Engineer: The target is a TadE/TadG family type IV pilus assembly protein from Sphingomonadaceae.

Target sequence: MKLTNIIRALRCLRRDSKGASIMETALVVPTLAVFVAGATDMAMGYAQKIKVQQAATRSIEMVTTAGLGSTAFTALQSEAASAAEVSTSNVTVDSWLECDTVRQSSIGASCSAGAQIARFASVSINGSYTPMFSFLIPRSRLTNGAIPLSGYSSVRVQ

Starting minibinder sequence: KEIKRSKILTKKIRIKLEKRKEKIENSVKISDVSKREQVSIINKSLEDLKKEKKKLKIAELLI

Analyst: All structures and binding outcomes here come from computational prediction, not measurement.

Engineer: Is binding tighter or looser after changing the binder's Q to F at position 38 and E to Y at position 52?

Analyst: Tighter, the predictions say. In the binder's second helix, F38 keeps the old contact with the target's M44 and adds A47. E52 packs only against the target's L32, while Y52 also covers V29, A33 and V36. Rings probably suit these nonpolar surfaces better than polar side chains do, though neither substitution can take the credit alone. This variant becomes the baseline.

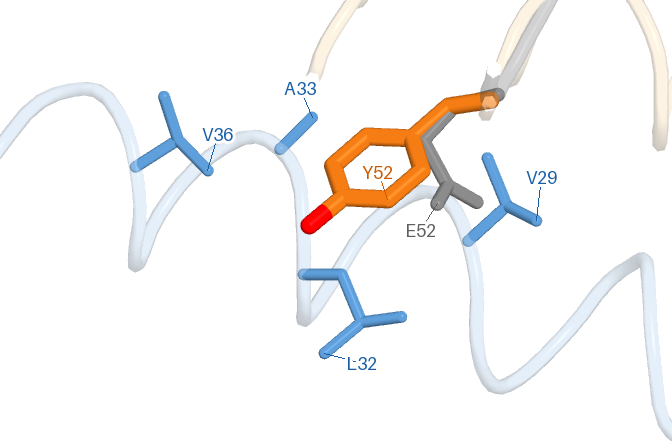
E to Y at position 52 beside the target's V29, L32, A33 and V36, with the old side chain gray, the new one orange and target residues blue. In every panel, a dashed line is a polar contact in that particular model; the text follows the consensus of the predictions, so the two can differ.

Engineer: Is the effect on affinity positive, negative or null for E to I at position 2, R to M at 20 and D to H at 48?

Analyst: Strongly negative in the prediction, with no reliable placement of the binder. Its E2 and D48 only graze the target, but R20, in the first helix, hydrogen-bonds to the target's T130 backbone and rests against M132. Methionine cannot make that bond, a plausible cause. The baseline stands.

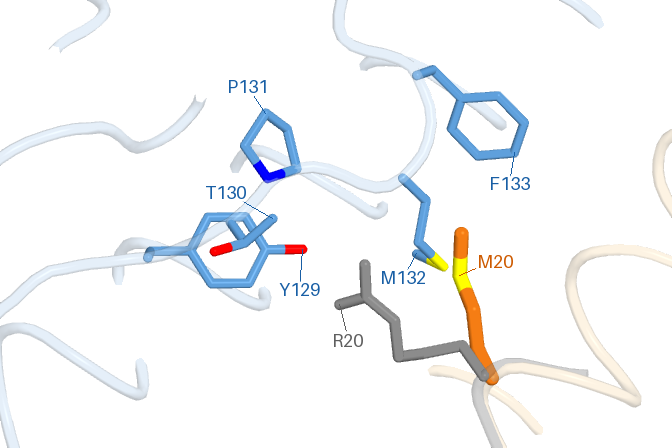
R to M at position 20, overlaid on the baseline's pose, with target residues Y129 to F133.

Engineer: What is the expected outcome of R to L at position 20, I to L at 30 and L to F at 56?

Analyst: Probably much weaker binding, and again the pose is uncertain. In the baseline, binder loop residue I30 hardly meets the target's E85, and L56 sits against its V29. Both this variant and the previous one remove R20's hydrogen bond, which strengthens that suspicion without isolating it.

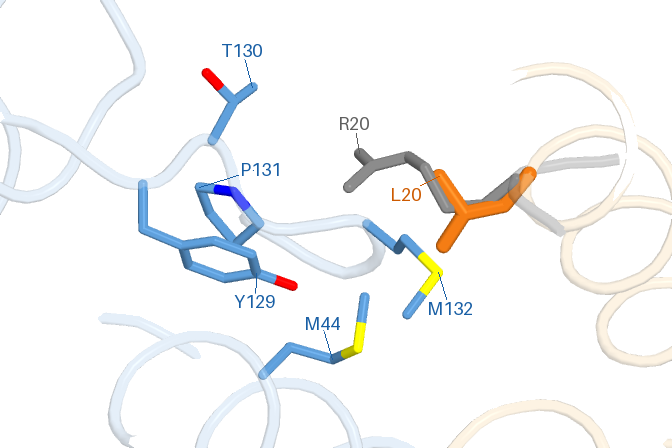
R to L at position 20, overlaid on the baseline's pose, with the target's M44 and Y129 to M132.

Engineer: How do you rate E to S at position 2, T to I at 10 and K to M at 29: helps, hurts or neutral?

Analyst: The set is predicted to help, and it becomes the new baseline. Before and after, these positions only brush the target: 2 at A26, 10 at V29 and A33, and 29 at E85. The binder even loses S6's hydrogen bond to the target's A26 backbone and Y52's packing against V29. The contacts don't explain this gain.

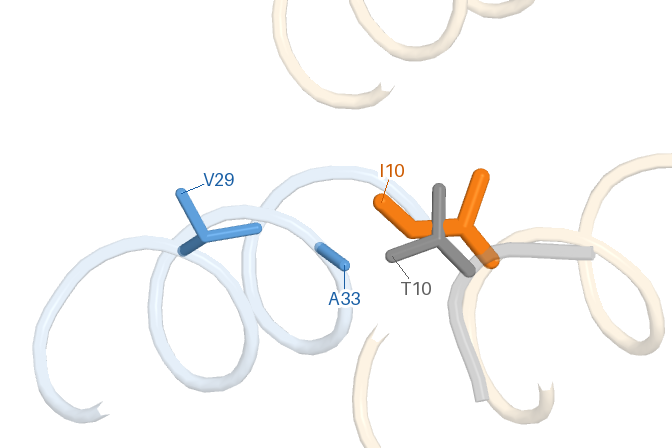
T to I at position 10, with the target's V29 and A33.

Engineer: Would I to V at position 41, L to H at 56 and I to R at 63 hurt how the binder sticks?

Analyst: Yes, they're predicted to hurt, so the baseline stays. V41 still meets the target's A43 and M44, H56 adds T25 to the contact with V29, and R63 remains against I22. The partners survive, but a smaller side chain at 41 and more polar ones at 56 and 63 may cover these nonpolar residues less well.

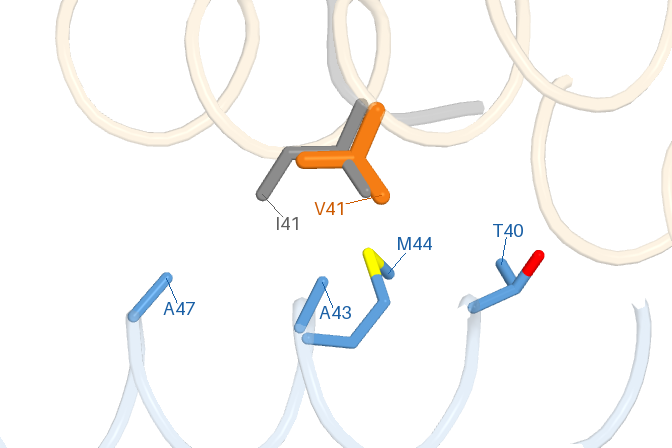
I to V at position 41, with the target's T40, A43, M44 and A47.

Engineer: Do L to Y at position 9 and A to I at 59 leave binding unchanged?

Analyst: No, predicted binding goes down. The binder's L9 packs against the target's P30, which Y9 scarcely reaches. I59 adds the target's I22 to alanine's contact with T25. The lost packing may outweigh that gain, or the bulkier isoleucine may itself fit poorly. Neither is kept.

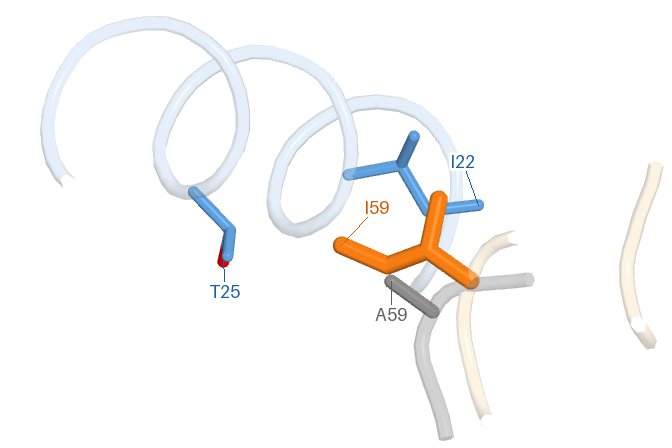
A to I at position 59, with the target's I22 and T25.

Engineer: Tighter or looser with F to L at position 38, I to M at 42 and L to F at 62?

Analyst: Looser, as modelled, so these are dropped. L38 holds the target's M44 but gives up A47. M42 adds the target's M132 to M44, and F62 adds K18 to I22, yet the extra reach doesn't rescue the variant. That is consistent with a ring being useful at 38.

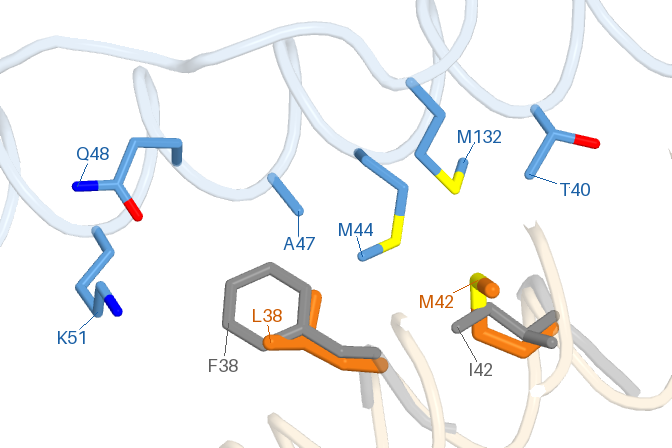
F to L at position 38 and I to M at 42, with the target's T40, M44, A47, Q48, K51 and M132.

Engineer: Positive, negative or null for K to G at position 16, F to Y at 38 and L to K at 62?

Analyst: Essentially null for predicted affinity, and the baseline holds. The binder's K16 hydrogen-bonds to the target's M132 backbone and packs against F133, and glycine gives up nearly all of that. Y38 keeps M44 and A47 while adding hydrogen bonds to the target's Q48 and K51. K62 still lies against I22. Gains and losses may cancel, or each may be small.

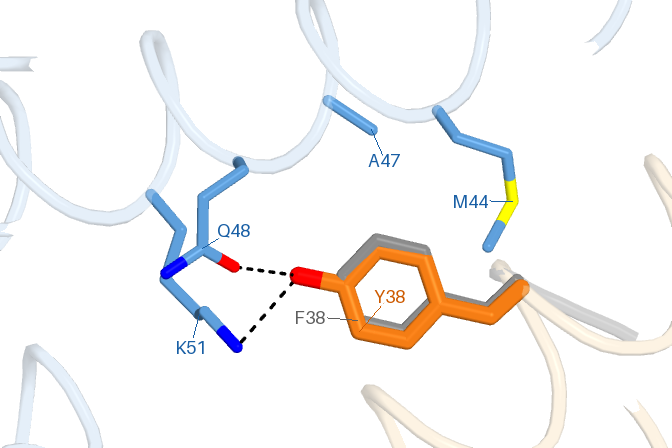
F to Y at position 38, with the target's M44, A47, Q48 and K51.

Engineer: What should we expect from L to W at position 17, L to N at 56 and L to F at 62?

Analyst: Probably greatly diminished binding, with no dependable pose. The baseline's L17 nestles among the target's T40, M132 and F133, where tryptophan may be too large. N56 also puts a polar group where leucine covers the target's V29, and F62 enlarges the side chain at I22. The blame can't be divided.

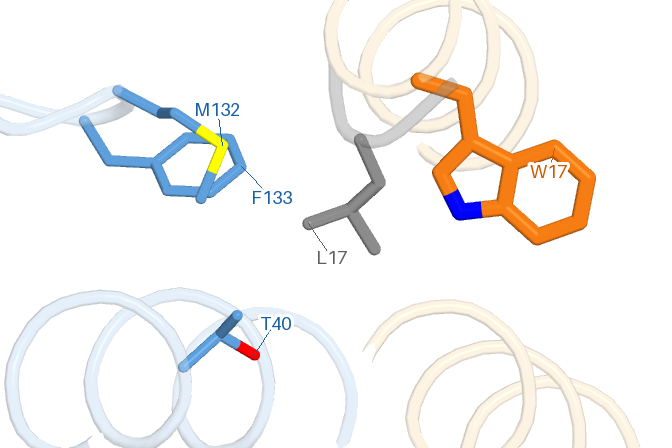
L to W at position 17, overlaid on the baseline's pose, with the target's T40, M132 and F133.

Engineer: Do S to N at position 34 and Y to M at 52 help, hurt or come out neutral?

Analyst: Neutral in the predictions, so neither is adopted. M52 covers the target's L32, A33 and V36 just as tyrosine does, suggesting that a ring is optional there. N34 packs against the target's K51, which serine only skims. Elsewhere, the binder's F38 gains Q48, while its S31 loses a hydrogen bond to E85 and its L49 loses A33.

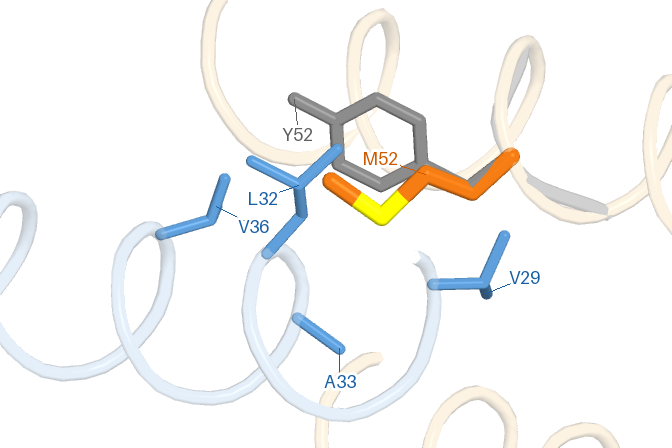
Y to M at position 52, with the target's V29, L32, A33 and V36.

Engineer: Would I to Y at position 13, K to W at 16 and I to K at 30 hurt binding?

Analyst: Yes, they're predicted to hurt badly, and the binder finds no convincing position. Its I13 normally fits against the target's A33, A37 and F133, with K16 also on F133. Two large rings a helical turn apart may crowd that spot. Position 30 has little contact to lose.

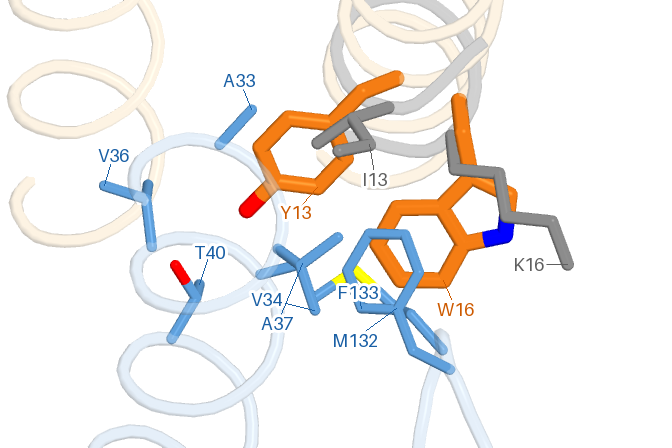
I to Y at position 13 and K to W at 16, overlaid on the baseline's pose, with target residues including A33, A37, M132 and F133.

Engineer: Is binding unchanged by I to A at position 41, S to A at 45 and Y to I at 52?

Analyst: No, computed binding falls sharply. A41 loses isoleucine's packing on the target's A43 and M44. A45 still touches the target's T40 but cannot make serine's hydrogen bond to it. I52 keeps L32 and trades A33 and V36 for V29. The binder's L17 also loses T40 and its F38 loses A47, although its D48 gains V36. The middle of the interface seems to loosen, and the baseline remains.

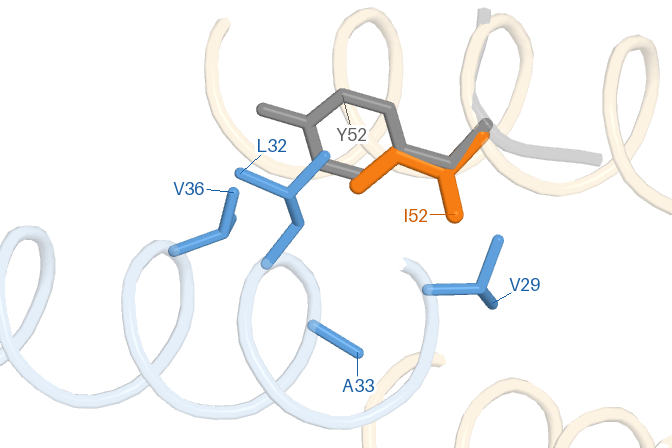
Y to I at position 52, with the target's V29, L32, A33 and V36.

Engineer: Tighter or looser after K to R at position 16 and Y to F at 52?

Analyst: Neither, really, by prediction, so the baseline is kept. R16 reproduces lysine's hydrogen bond to the target's M132 backbone and its packing against F133. F52 retains the target's L32, A33 and V36 and adds V29. Tyrosine's hydroxyl appears dispensable here.

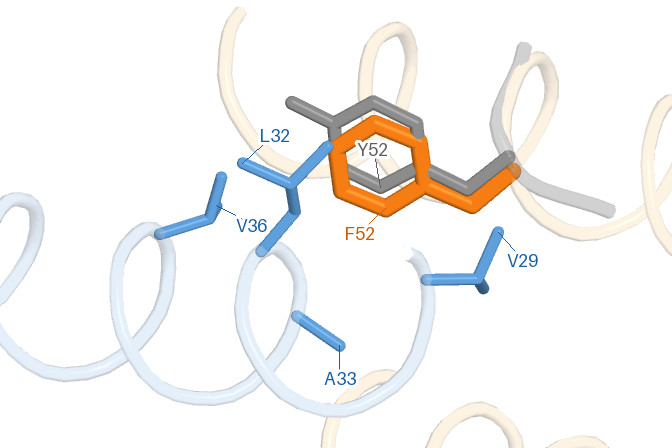
Y to F at position 52, with the target's V29, L32, A33 and V36.

Engineer: What is the sign of the effect for L to I at position 9, L to R at 17 and R to K at 20?

Analyst: Heavily negative for predicted affinity, with no trustworthy pose. R17 brings a charge to where leucine meets the target's T40, M132 and F133. K20 keeps arginine's charge but is shorter and may miss the T130 backbone. I9 changes the shape facing the target's P30. Any of these could contribute.

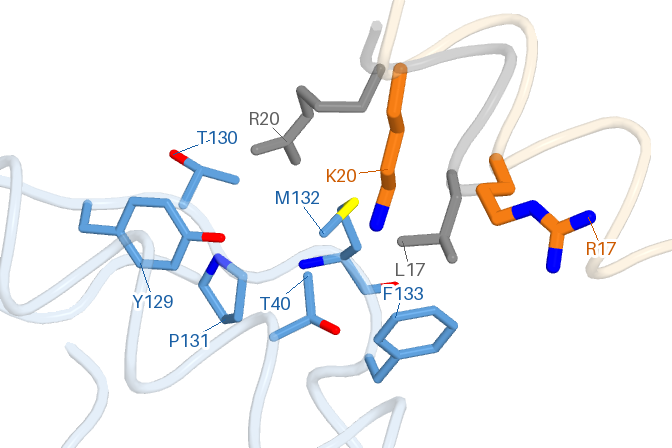
R to K at position 20 and L to R at 17, overlaid on the baseline's pose, with the target's T40 and Y129 to F133.

Engineer: What outcome is expected from I to V at position 13, K to L at 55 and I to P at 63?

Analyst: Probably unchanged binding, so nothing carries forward. V13 keeps the target's A37 and F133 but loses A33, which the binder's L9 picks up, perhaps compensating. Position 55 stays at the fringe of the target's T25 and V29. P63 leaves I22 and only grazes K18, so that terminal contact seems expendable.

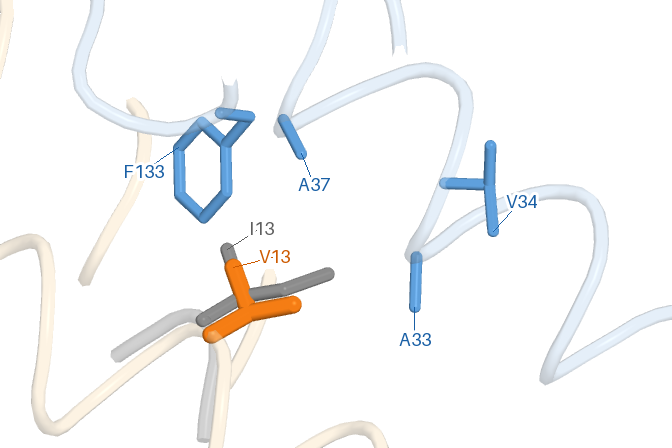
I to V at position 13, with the target's A33, V34, A37 and F133.

Engineer: How do you rate L to K at position 9, I to V at 30 and Y to L at 52?

Analyst: Neutral, as predicted. K9 keeps the target's P30 and adds V34, presumably through its long carbon chain. V30, like isoleucine, is barely in reach of the target's E85. L52 holds L32 and A33 but loses V36, which the binder's D48 takes up, and its F38 gains Q48. The baseline is unchanged.

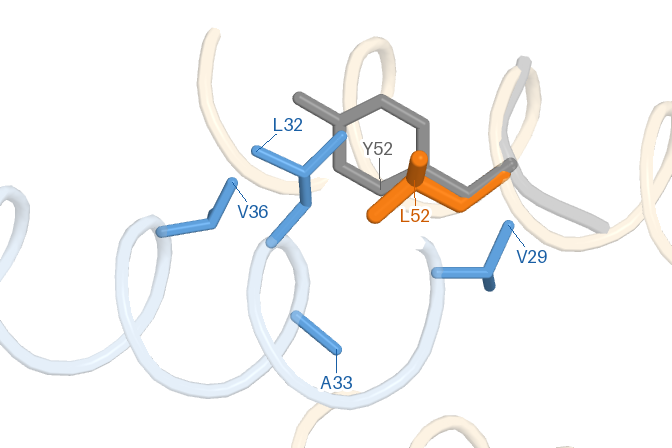
Y to L at position 52, with the target's V29, L32, A33 and V36.

Engineer: Which design is best overall?

Analyst: The fourth variant, which carries S2, I10, M29, F38 and Y52. It has a confidently modelled interface and is predicted to bind far better than the start.

Its sequence: KSIKRSKILIKKIRIKLEKRKEKIENSVMISDVSKREFVSIINKSLEDLKKYKKKLKIAELLI

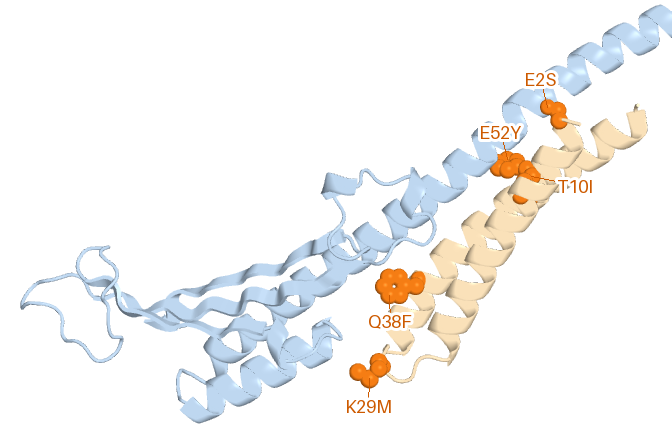
The whole final complex, with the target pale blue, the binder pale orange and side chains that differ from the start as orange spheres.

Engineer: What does this target want from a binder?

Analyst: The predictions favor nonpolar cover along the target's helical surface from I22 to A47, plus a grip on its T130 to F133 loop. On the binder's first helix, that means isoleucine or valine at 13, leucine at 17, and arginine at 20 to bond with the target's backbone.

On the second helix, they favor phenylalanine or tyrosine at 38, isoleucine at 41, serine at 45 for the target's T40, and leucine at 56. Position 52 needs to cover the target's L32 and A33, as tyrosine, phenylalanine, methionine and leucine all do. The binder's S31, I42 and L49 also make contacts, though their importance is unsettled, while 16, 62 and 63 tolerate some change.

The predictions argue against large rings at 13 or 17, a charge at 17, replacing R20, and shrinking 41. Each of those comes bundled with other substitutions, so the individual causes remain inferences.